Scientist: A phenylalanine sits amid acidic residues on a strand of our target, an NlpE-like protein from Flavobacteriaceae.

The target sequence is MKSKNIIQIVMVAFFMLTLSSFKNIQNAKTITAVFDGAEDYGYNFIFTNDDEDERTITFQNINNDVLKSFDLNSDALIGTKMKVTYTTEILVEEDEDGFEIETEASTITKLEKVK

The starting nanobody, numbered sequentially along its chain, is EVQLVESGGGLVQAGDSLRLSCTASGRISSDYDTAWFRQAPGKEREFVSVISGDGSSTDYADSVRGRFSISADSAKNTVYLQMNSLKPEDTAVYYCAVQHPFTDRATRATVTRRHWGQGTQVTVSS

Colleague: That is the target's Phe99. The nanobody's CDR3 loop runs alongside, pairing backbones with the target's Glu100, Glu102 and Glu104. Every structure and binding outcome here is computed, with nothing measured.

Scientist: Take isoleucine in place of the binder's Ala106, which grazes the target's Tyr41, and valine in place of Arg108, which rests on Tyr41 and Thr58 and hydrogen-bonds through its backbone to Gln60. Would that beat the start?

Colleague: Probably not; it is predicted to fall far short. Ile106 still only grazes Tyr41, and Val108 packs but loses the Gln60 bond. Two branched side chains may suit this stretch poorly.

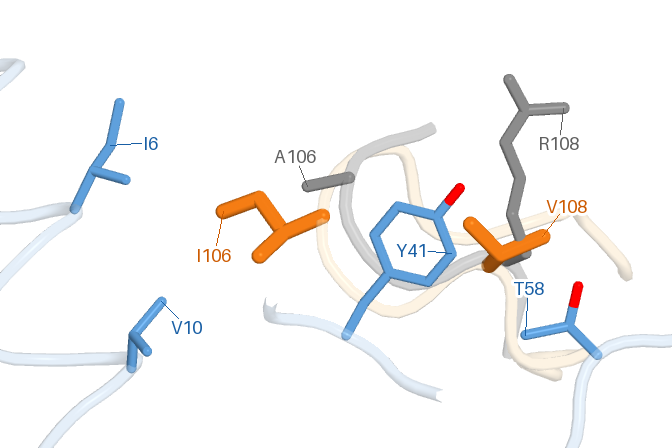
Valine replaces Arg108 and isoleucine Ala106 near Tyr41 and Thr58, with old side chains gray, new ones orange and target residues blue. The close-ups each come from a single predicted structure, whose polar contacts are dashed; the text follows the consensus of the predictions, so the two can differ.

Scientist: Is the nanobody predicted to bind more tightly with lysine in place of Ala109, which brushes Gln60, Thr103 and Glu104, and methionine in place of His115, which lies against Phe99?

Colleague: Yes, binding is predicted to be tighter, making this the working design. Lys109 packs on Gln60, Thr103, Glu104 and Ala105, Met115 stays on Phe99, and the binder's Thr110 now packs on Glu104. A longer, positive side chain plausibly suits the acidic surface, and methionine the ring, but they share the credit.

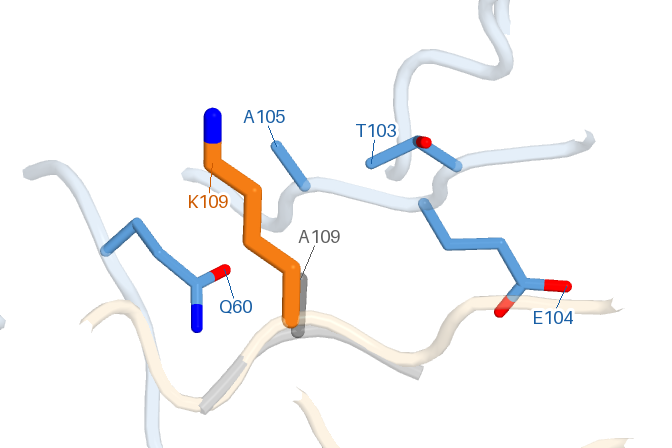
Lysine replaces Ala109 beside Gln60, Thr103, Glu104 and Ala105.

Scientist: Val111 lightly touches the target's Ile101, Glu102 and Thr103; Arg113 forms a salt bridge with Asp95 and packs on Phe99 and Ile101. Is proline in place of Val111, with lysine in place of Arg113, an upgrade?

Colleague: No, a large predicted downgrade, with no reliable pose. Proline may disrupt the strand pairing, and lysine lacks arginine's broad, flat tip.

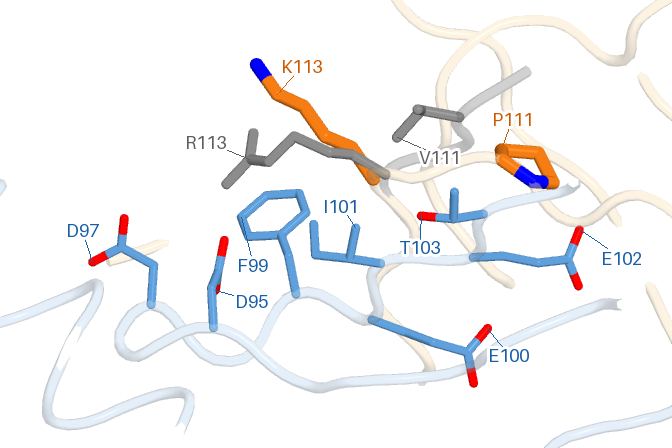
Lysine replaces Arg113 and proline Val111 near Asp95, Phe99 and Ile101, overlaid on the earlier pose.

Scientist: Suppose I claim that phenylalanine in place of both CDR1's Tyr32, which skims Phe99, and Thr112, which pairs with Glu102, improves predicted binding. Do you agree?

Colleague: I disagree; predicted binding is far worse, and the placement uncertain. A ring at 112 may crowd the pairing, though Tyr32's lost hydroxyl could also matter.

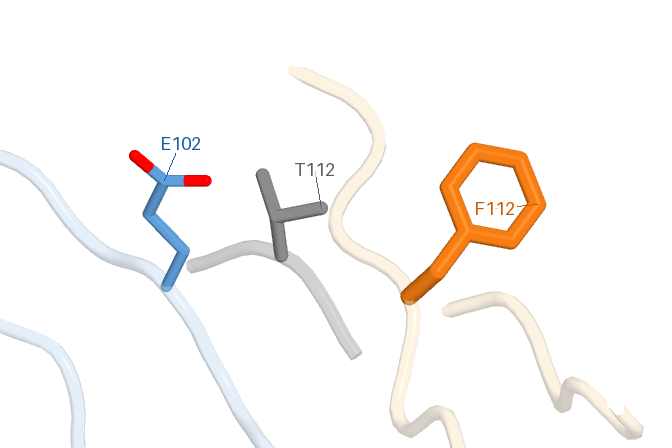
Phenylalanine replaces Thr112 beside Glu102.

Scientist: Sum up tyrosine in place of Lys109, valine in place of Thr112 and lysine in place of Arg114. Lys109 packs around Gln60 and Glu104, Thr112 pairs with Glu102, and Arg114 pairs with Glu100 while salt-bridging both Glu100 and Glu102.

Colleague: Greatly reduced predicted binding, without a dependable pose. Keeping a positive charge at 114 does not rescue this combination.

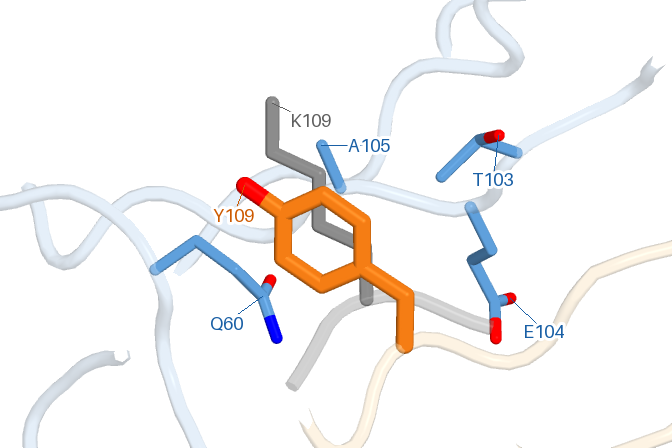
Tyrosine replaces Lys109 near Gln60, Thr103, Glu104 and Ala105.

Scientist: Is computed affinity gained or lost with alanine in place of Lys109, valine in place of Thr112 and histidine in place of Met115, touching Gln60, Glu102 and Phe99 respectively?

Colleague: It loses predicted affinity. Val112 still pairs and His115 still packs, but Ala109 makes only glancing contact, and Arg108 loses its Gln60 bond. Reversing the earlier gain probably contributes.

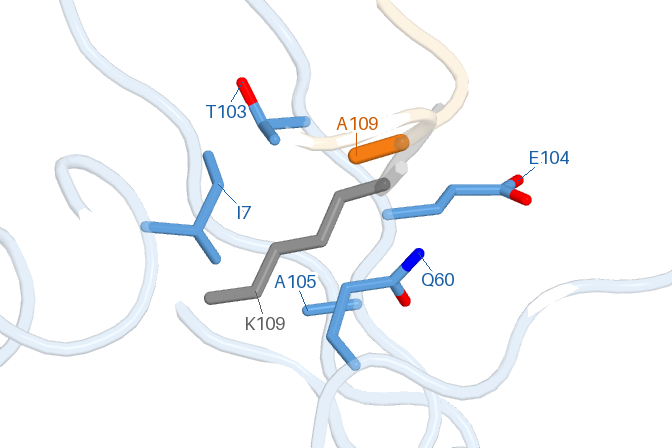
Alanine replaces Lys109 near Gln60, Thr103 and Glu104.

Scientist: Imagine threonine in place of Ala106 and tyrosine in place of Arg108, both by Tyr41, plus tyrosine in place of Thr110, which pairs with and packs on Glu104. Would that beat the working design?

Colleague: Probably not; the prediction is weaker. The new residues keep the old contacts, but the pose moves and the binder's Thr107 loses its backbone hydrogen bond to Gln60. The rings may need extra room.

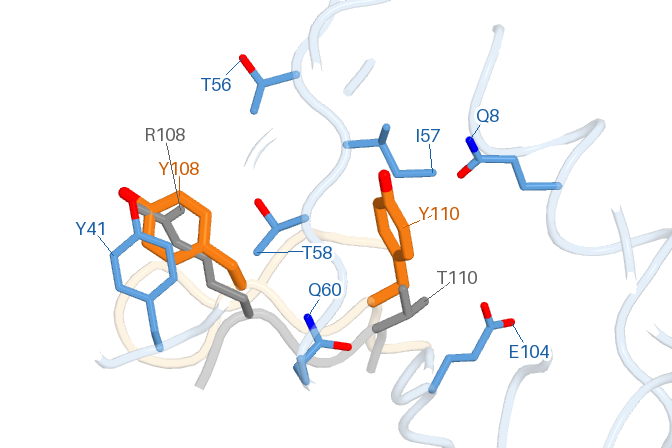
Tyrosines replace Arg108 and Thr110 near Tyr41, Thr58, Gln60 and Glu104.

Scientist: Is modelled binding tighter with alanine in place of both Thr107, bonded to Gln60, and Arg114, which bridges Glu100 and Glu102?

Colleague: No, it is predicted to be far weaker, with no trustworthy pose. Alanine cannot form salt bridges, a likely cost, though the replacement at 107 may contribute.

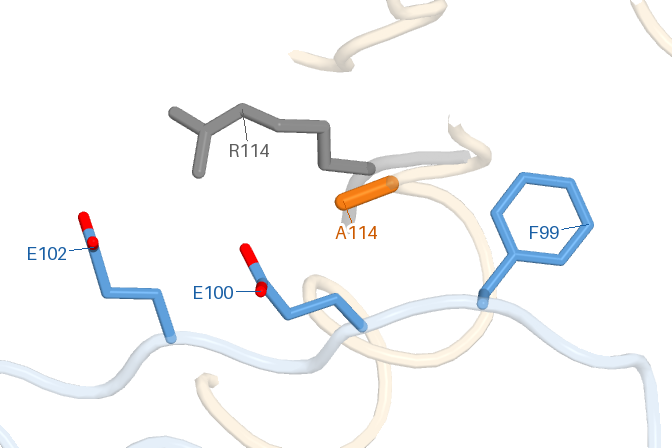
Alanine replaces Arg114 near Glu100 and Glu102, overlaid on the earlier pose.

Scientist: Consider leucine in place of Arg108 on Tyr41, glutamate in place of Thr112 opposite Glu102, and glycine in place of Arg114 opposite Glu100. An upgrade?

Colleague: No, a steep predicted downgrade, and no pose is convincing. Removing positive charges and adding a negative one probably invites repulsion from this acidic strand.

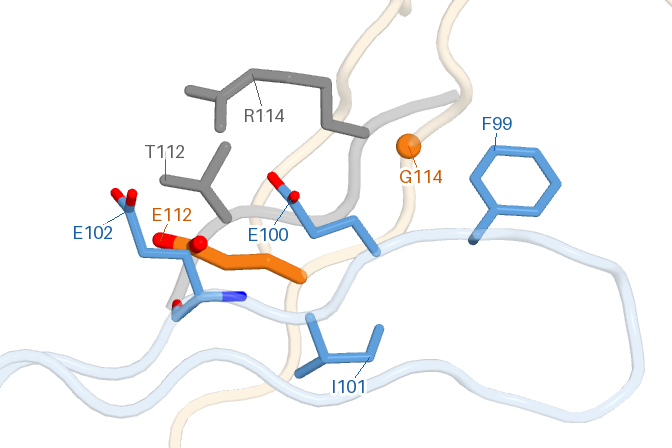
Glutamate replaces Thr112 and glycine Arg114 near Glu100 and Glu102, overlaid on the earlier pose.

Scientist: Say I claim better predicted binding from lysine in place of Val111, loosely touching Ile101 through Thr103, and tyrosine in place of Arg114, which bridges the glutamates. Agreed?

Colleague: No, it is expected to bind far worse, and its position is unresolved. Positive charge at 111 apparently cannot stand in for arginine at 114, or carries its own cost.

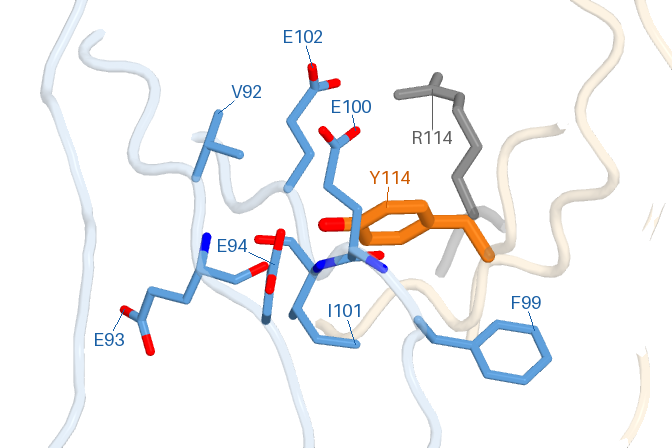
Tyrosine replaces Arg114 near Glu100 and Glu102, overlaid on the earlier pose.

Scientist: What follows from tryptophan in place of Thr110 on Glu104, and leucine in place of both Arg114, by Glu100 and Glu102, and Met115 on Phe99?

Colleague: Reduced binding, as modelled. Backbone pairing survives and Leu115 packs on Phe99, but Leu114 packs on Glu102 without salt bridges. The pose shifts, costing Thr107 its Gln60 bond and the binder's framework Trp116 its packing on Glu100. Pairing alone seems insufficient.

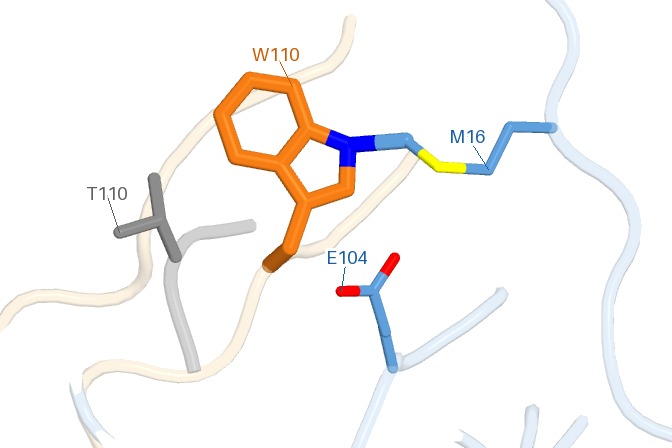
Tryptophan replaces Thr110 beside Glu104.

Scientist: Does expected affinity rise or fall with glutamine in place of Arg108 on Tyr41, lysine in place of Arg113 by Asp95, and glutamate in place of Arg114 by Glu100?

Colleague: Predicted affinity falls sharply, leaving no credible pose. Glu114 would face like charges, probably compounding the loss of the other arginines.

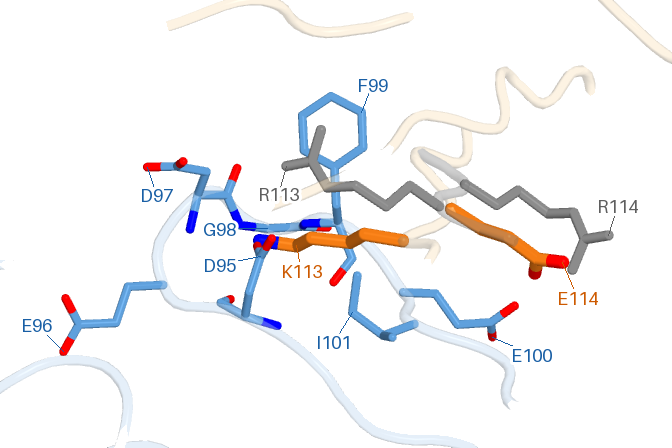
Lysine replaces Arg113 and glutamate Arg114 near Asp95, Asp97 and Glu100, overlaid on the earlier pose.

Scientist: Would valine in place of Thr112, paired with Glu102, and histidine in place of Met115, on Phe99, beat the working design?

Colleague: Probably not; it falls short in the prediction. Both contacts persist, though the pose shifts. Even with Lys109 retained, threonine's hydroxyl or methionine's pliable packing seems to matter.

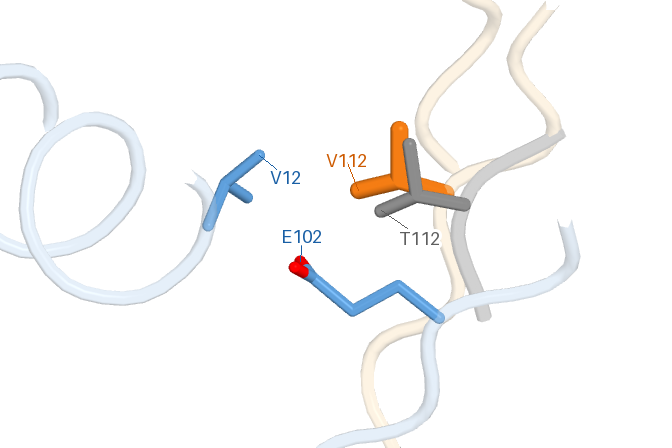
Valine replaces Thr112 beside Glu102.

Scientist: Does glycine in place of Arg108, against Tyr41 and Thr58, with histidine in place of Met115, against Phe99, tighten predicted binding?

Colleague: No, computed binding is far weaker, with no reliable placement. Other designs hold a pose with His115, so suspicion falls on glycine, which removes packing and loosens the backbone.

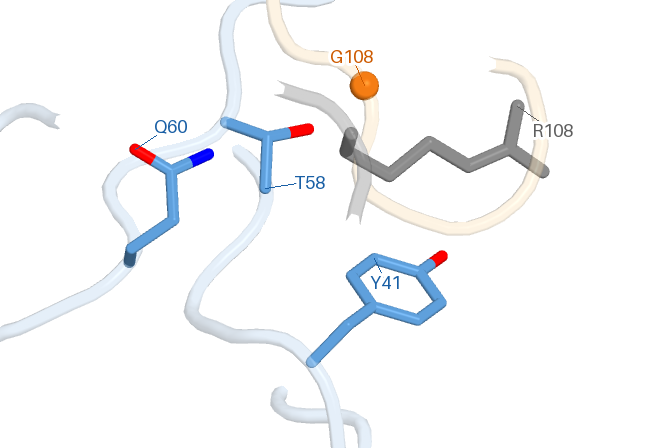
Glycine replaces Arg108 near Tyr41, Thr58 and Gln60, overlaid on the earlier pose.

Scientist: The binder's Pro101 and Arg105, in CDR3, make no lasting target contact, while Thr110 pairs with Glu104. Is leucine in place of Pro101, tyrosine in place of Arg105 and proline in place of Thr110 an upgrade?

Colleague: Yes, a predicted upgrade, and the new working design. Leu101 and Tyr105 make no steady contact either. Pro110 keeps the packing and backbone bond with Glu104, presumably through its carbonyl. Arg114's bridge to Glu102 and Trp116's packing on Glu100 disappear, so contacts don't explain the gain; a better-shaped loop might.

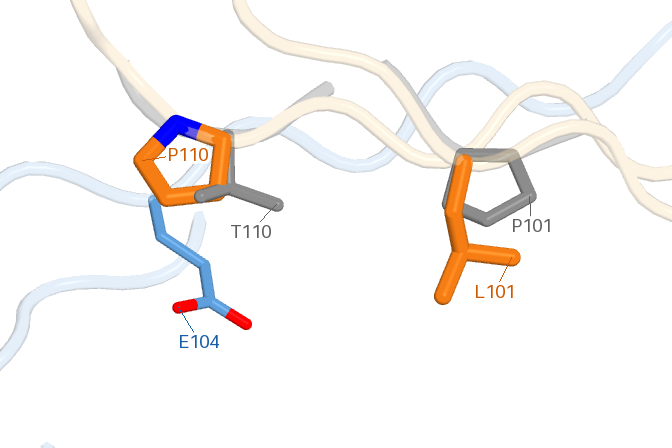
Proline replaces Thr110 and leucine Pro101, with the target's Glu104 shown.

Scientist: Take histidine in place of Arg108 on Tyr41, threonine in place of Lys109 on Gln60, and asparagine in place of Arg113, now bridging Asp95 and Asp97. I claim it is predicted to bind better. Agree?

Colleague: I disagree; predicted binding is far worse, with no settled pose. Shorter, largely neutral side chains probably sacrifice both reach and attraction.

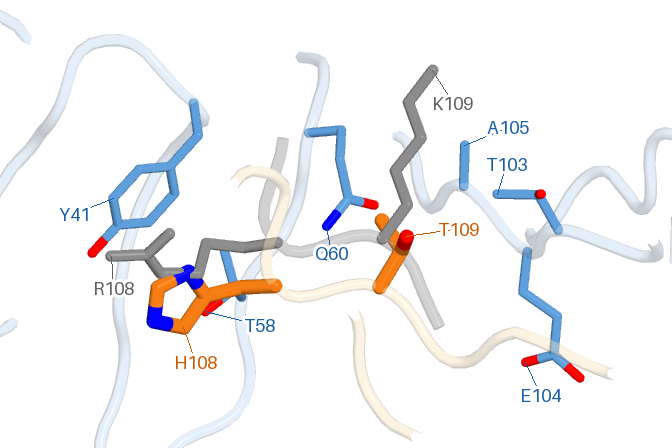
Threonine replaces Lys109 and histidine Arg108 near Tyr41, Thr58, Gln60 and Glu104.

Scientist: Summarise serine in place of Thr107, bonded to Gln60, with tyrosine in place of Arg114, salt-bridged to Glu100.

Colleague: Much reduced predicted binding. Tyr114 pairs with and packs on Glu100, but without a salt bridge. The pose shifts, Ser107 and Arg108 lose their Gln60 bonds, and Lys109 leaves Thr103 and Ala105. The binder's N-terminus gains contacts but brings its Glu1 near the target's Glu94, probably unfavorably.

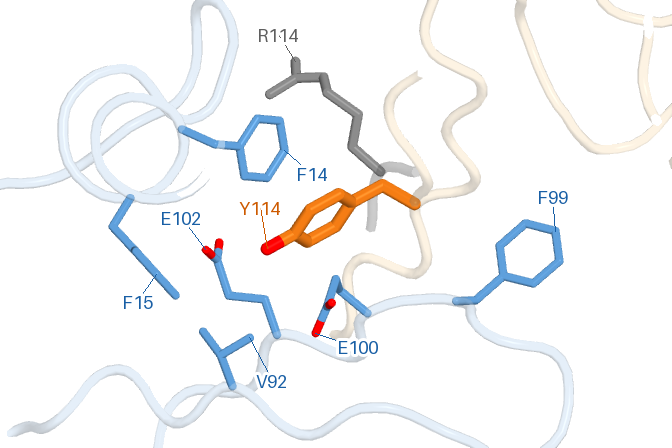
Tyrosine replaces Arg114 near Phe99, Glu100 and Glu102.

Scientist: Is modelled affinity lost or gained with methionine in place of CDR1's Thr34, which has no steady target contact, and aspartate in place of Ala106, which grazes Tyr41?

Colleague: It gains predicted affinity and becomes the working design. Met34 makes no steady contact, Asp106 still only grazes Tyr41, and the binder's Tyr32 stops packing on Phe99. The contacts leave this gain unexplained.

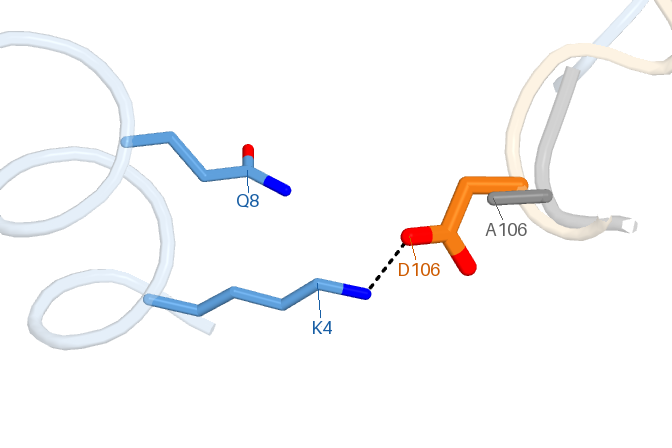
Aspartate replaces Ala106, with the target's Lys4 and Gln8 shown.

Scientist: Which design is best overall?

Colleague: That one, carrying Met34, Leu101, Tyr105, Asp106, Lys109, Pro110 and Met115. It is predicted to bind far better than the start, with a confidently modelled interface.

Its sequence is EVQLVESGGGLVQAGDSLRLSCTASGRISSDYDMAWFRQAPGKEREFVSVISGDGSSTDYADSVRGRFSISADSAKNTVYLQMNSLKPEDTAVYYCAVQHLFTDYDTRKPVTRRMWGQGTQVTVSS

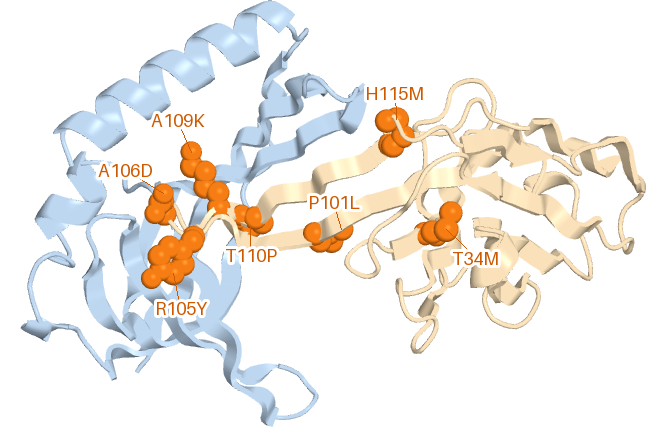
The whole final complex shows the target in pale blue, the binder in pale orange and the changed side chains as orange spheres.

Scientist: So what does this target want?

Colleague: The predictions favor a CDR3 that pairs backbones with the target's Glu104, Glu102 and Glu100 through Pro110, Thr112 and Arg114. They favor long, positive side chains: Arg108 on Tyr41 and Thr58, Lys109 across Gln60 and Thr103 through Ala105, Arg113 bridging Asp95 and Asp97, and Arg114 bridging Glu100. Thr107 and Arg108 hold Gln60 through their backbones, while flexible, hydrophobic Met115 covers Gly98 and Phe99.

Replacements always come in groups, so individual credit is uncertain. Still, the predictions argue against replacing those three arginines, even with lysine at 113 or 114, against large rings at 110 or 112, and against acids facing the target's glutamates, although aspartate is accommodated at the peripheral position 106.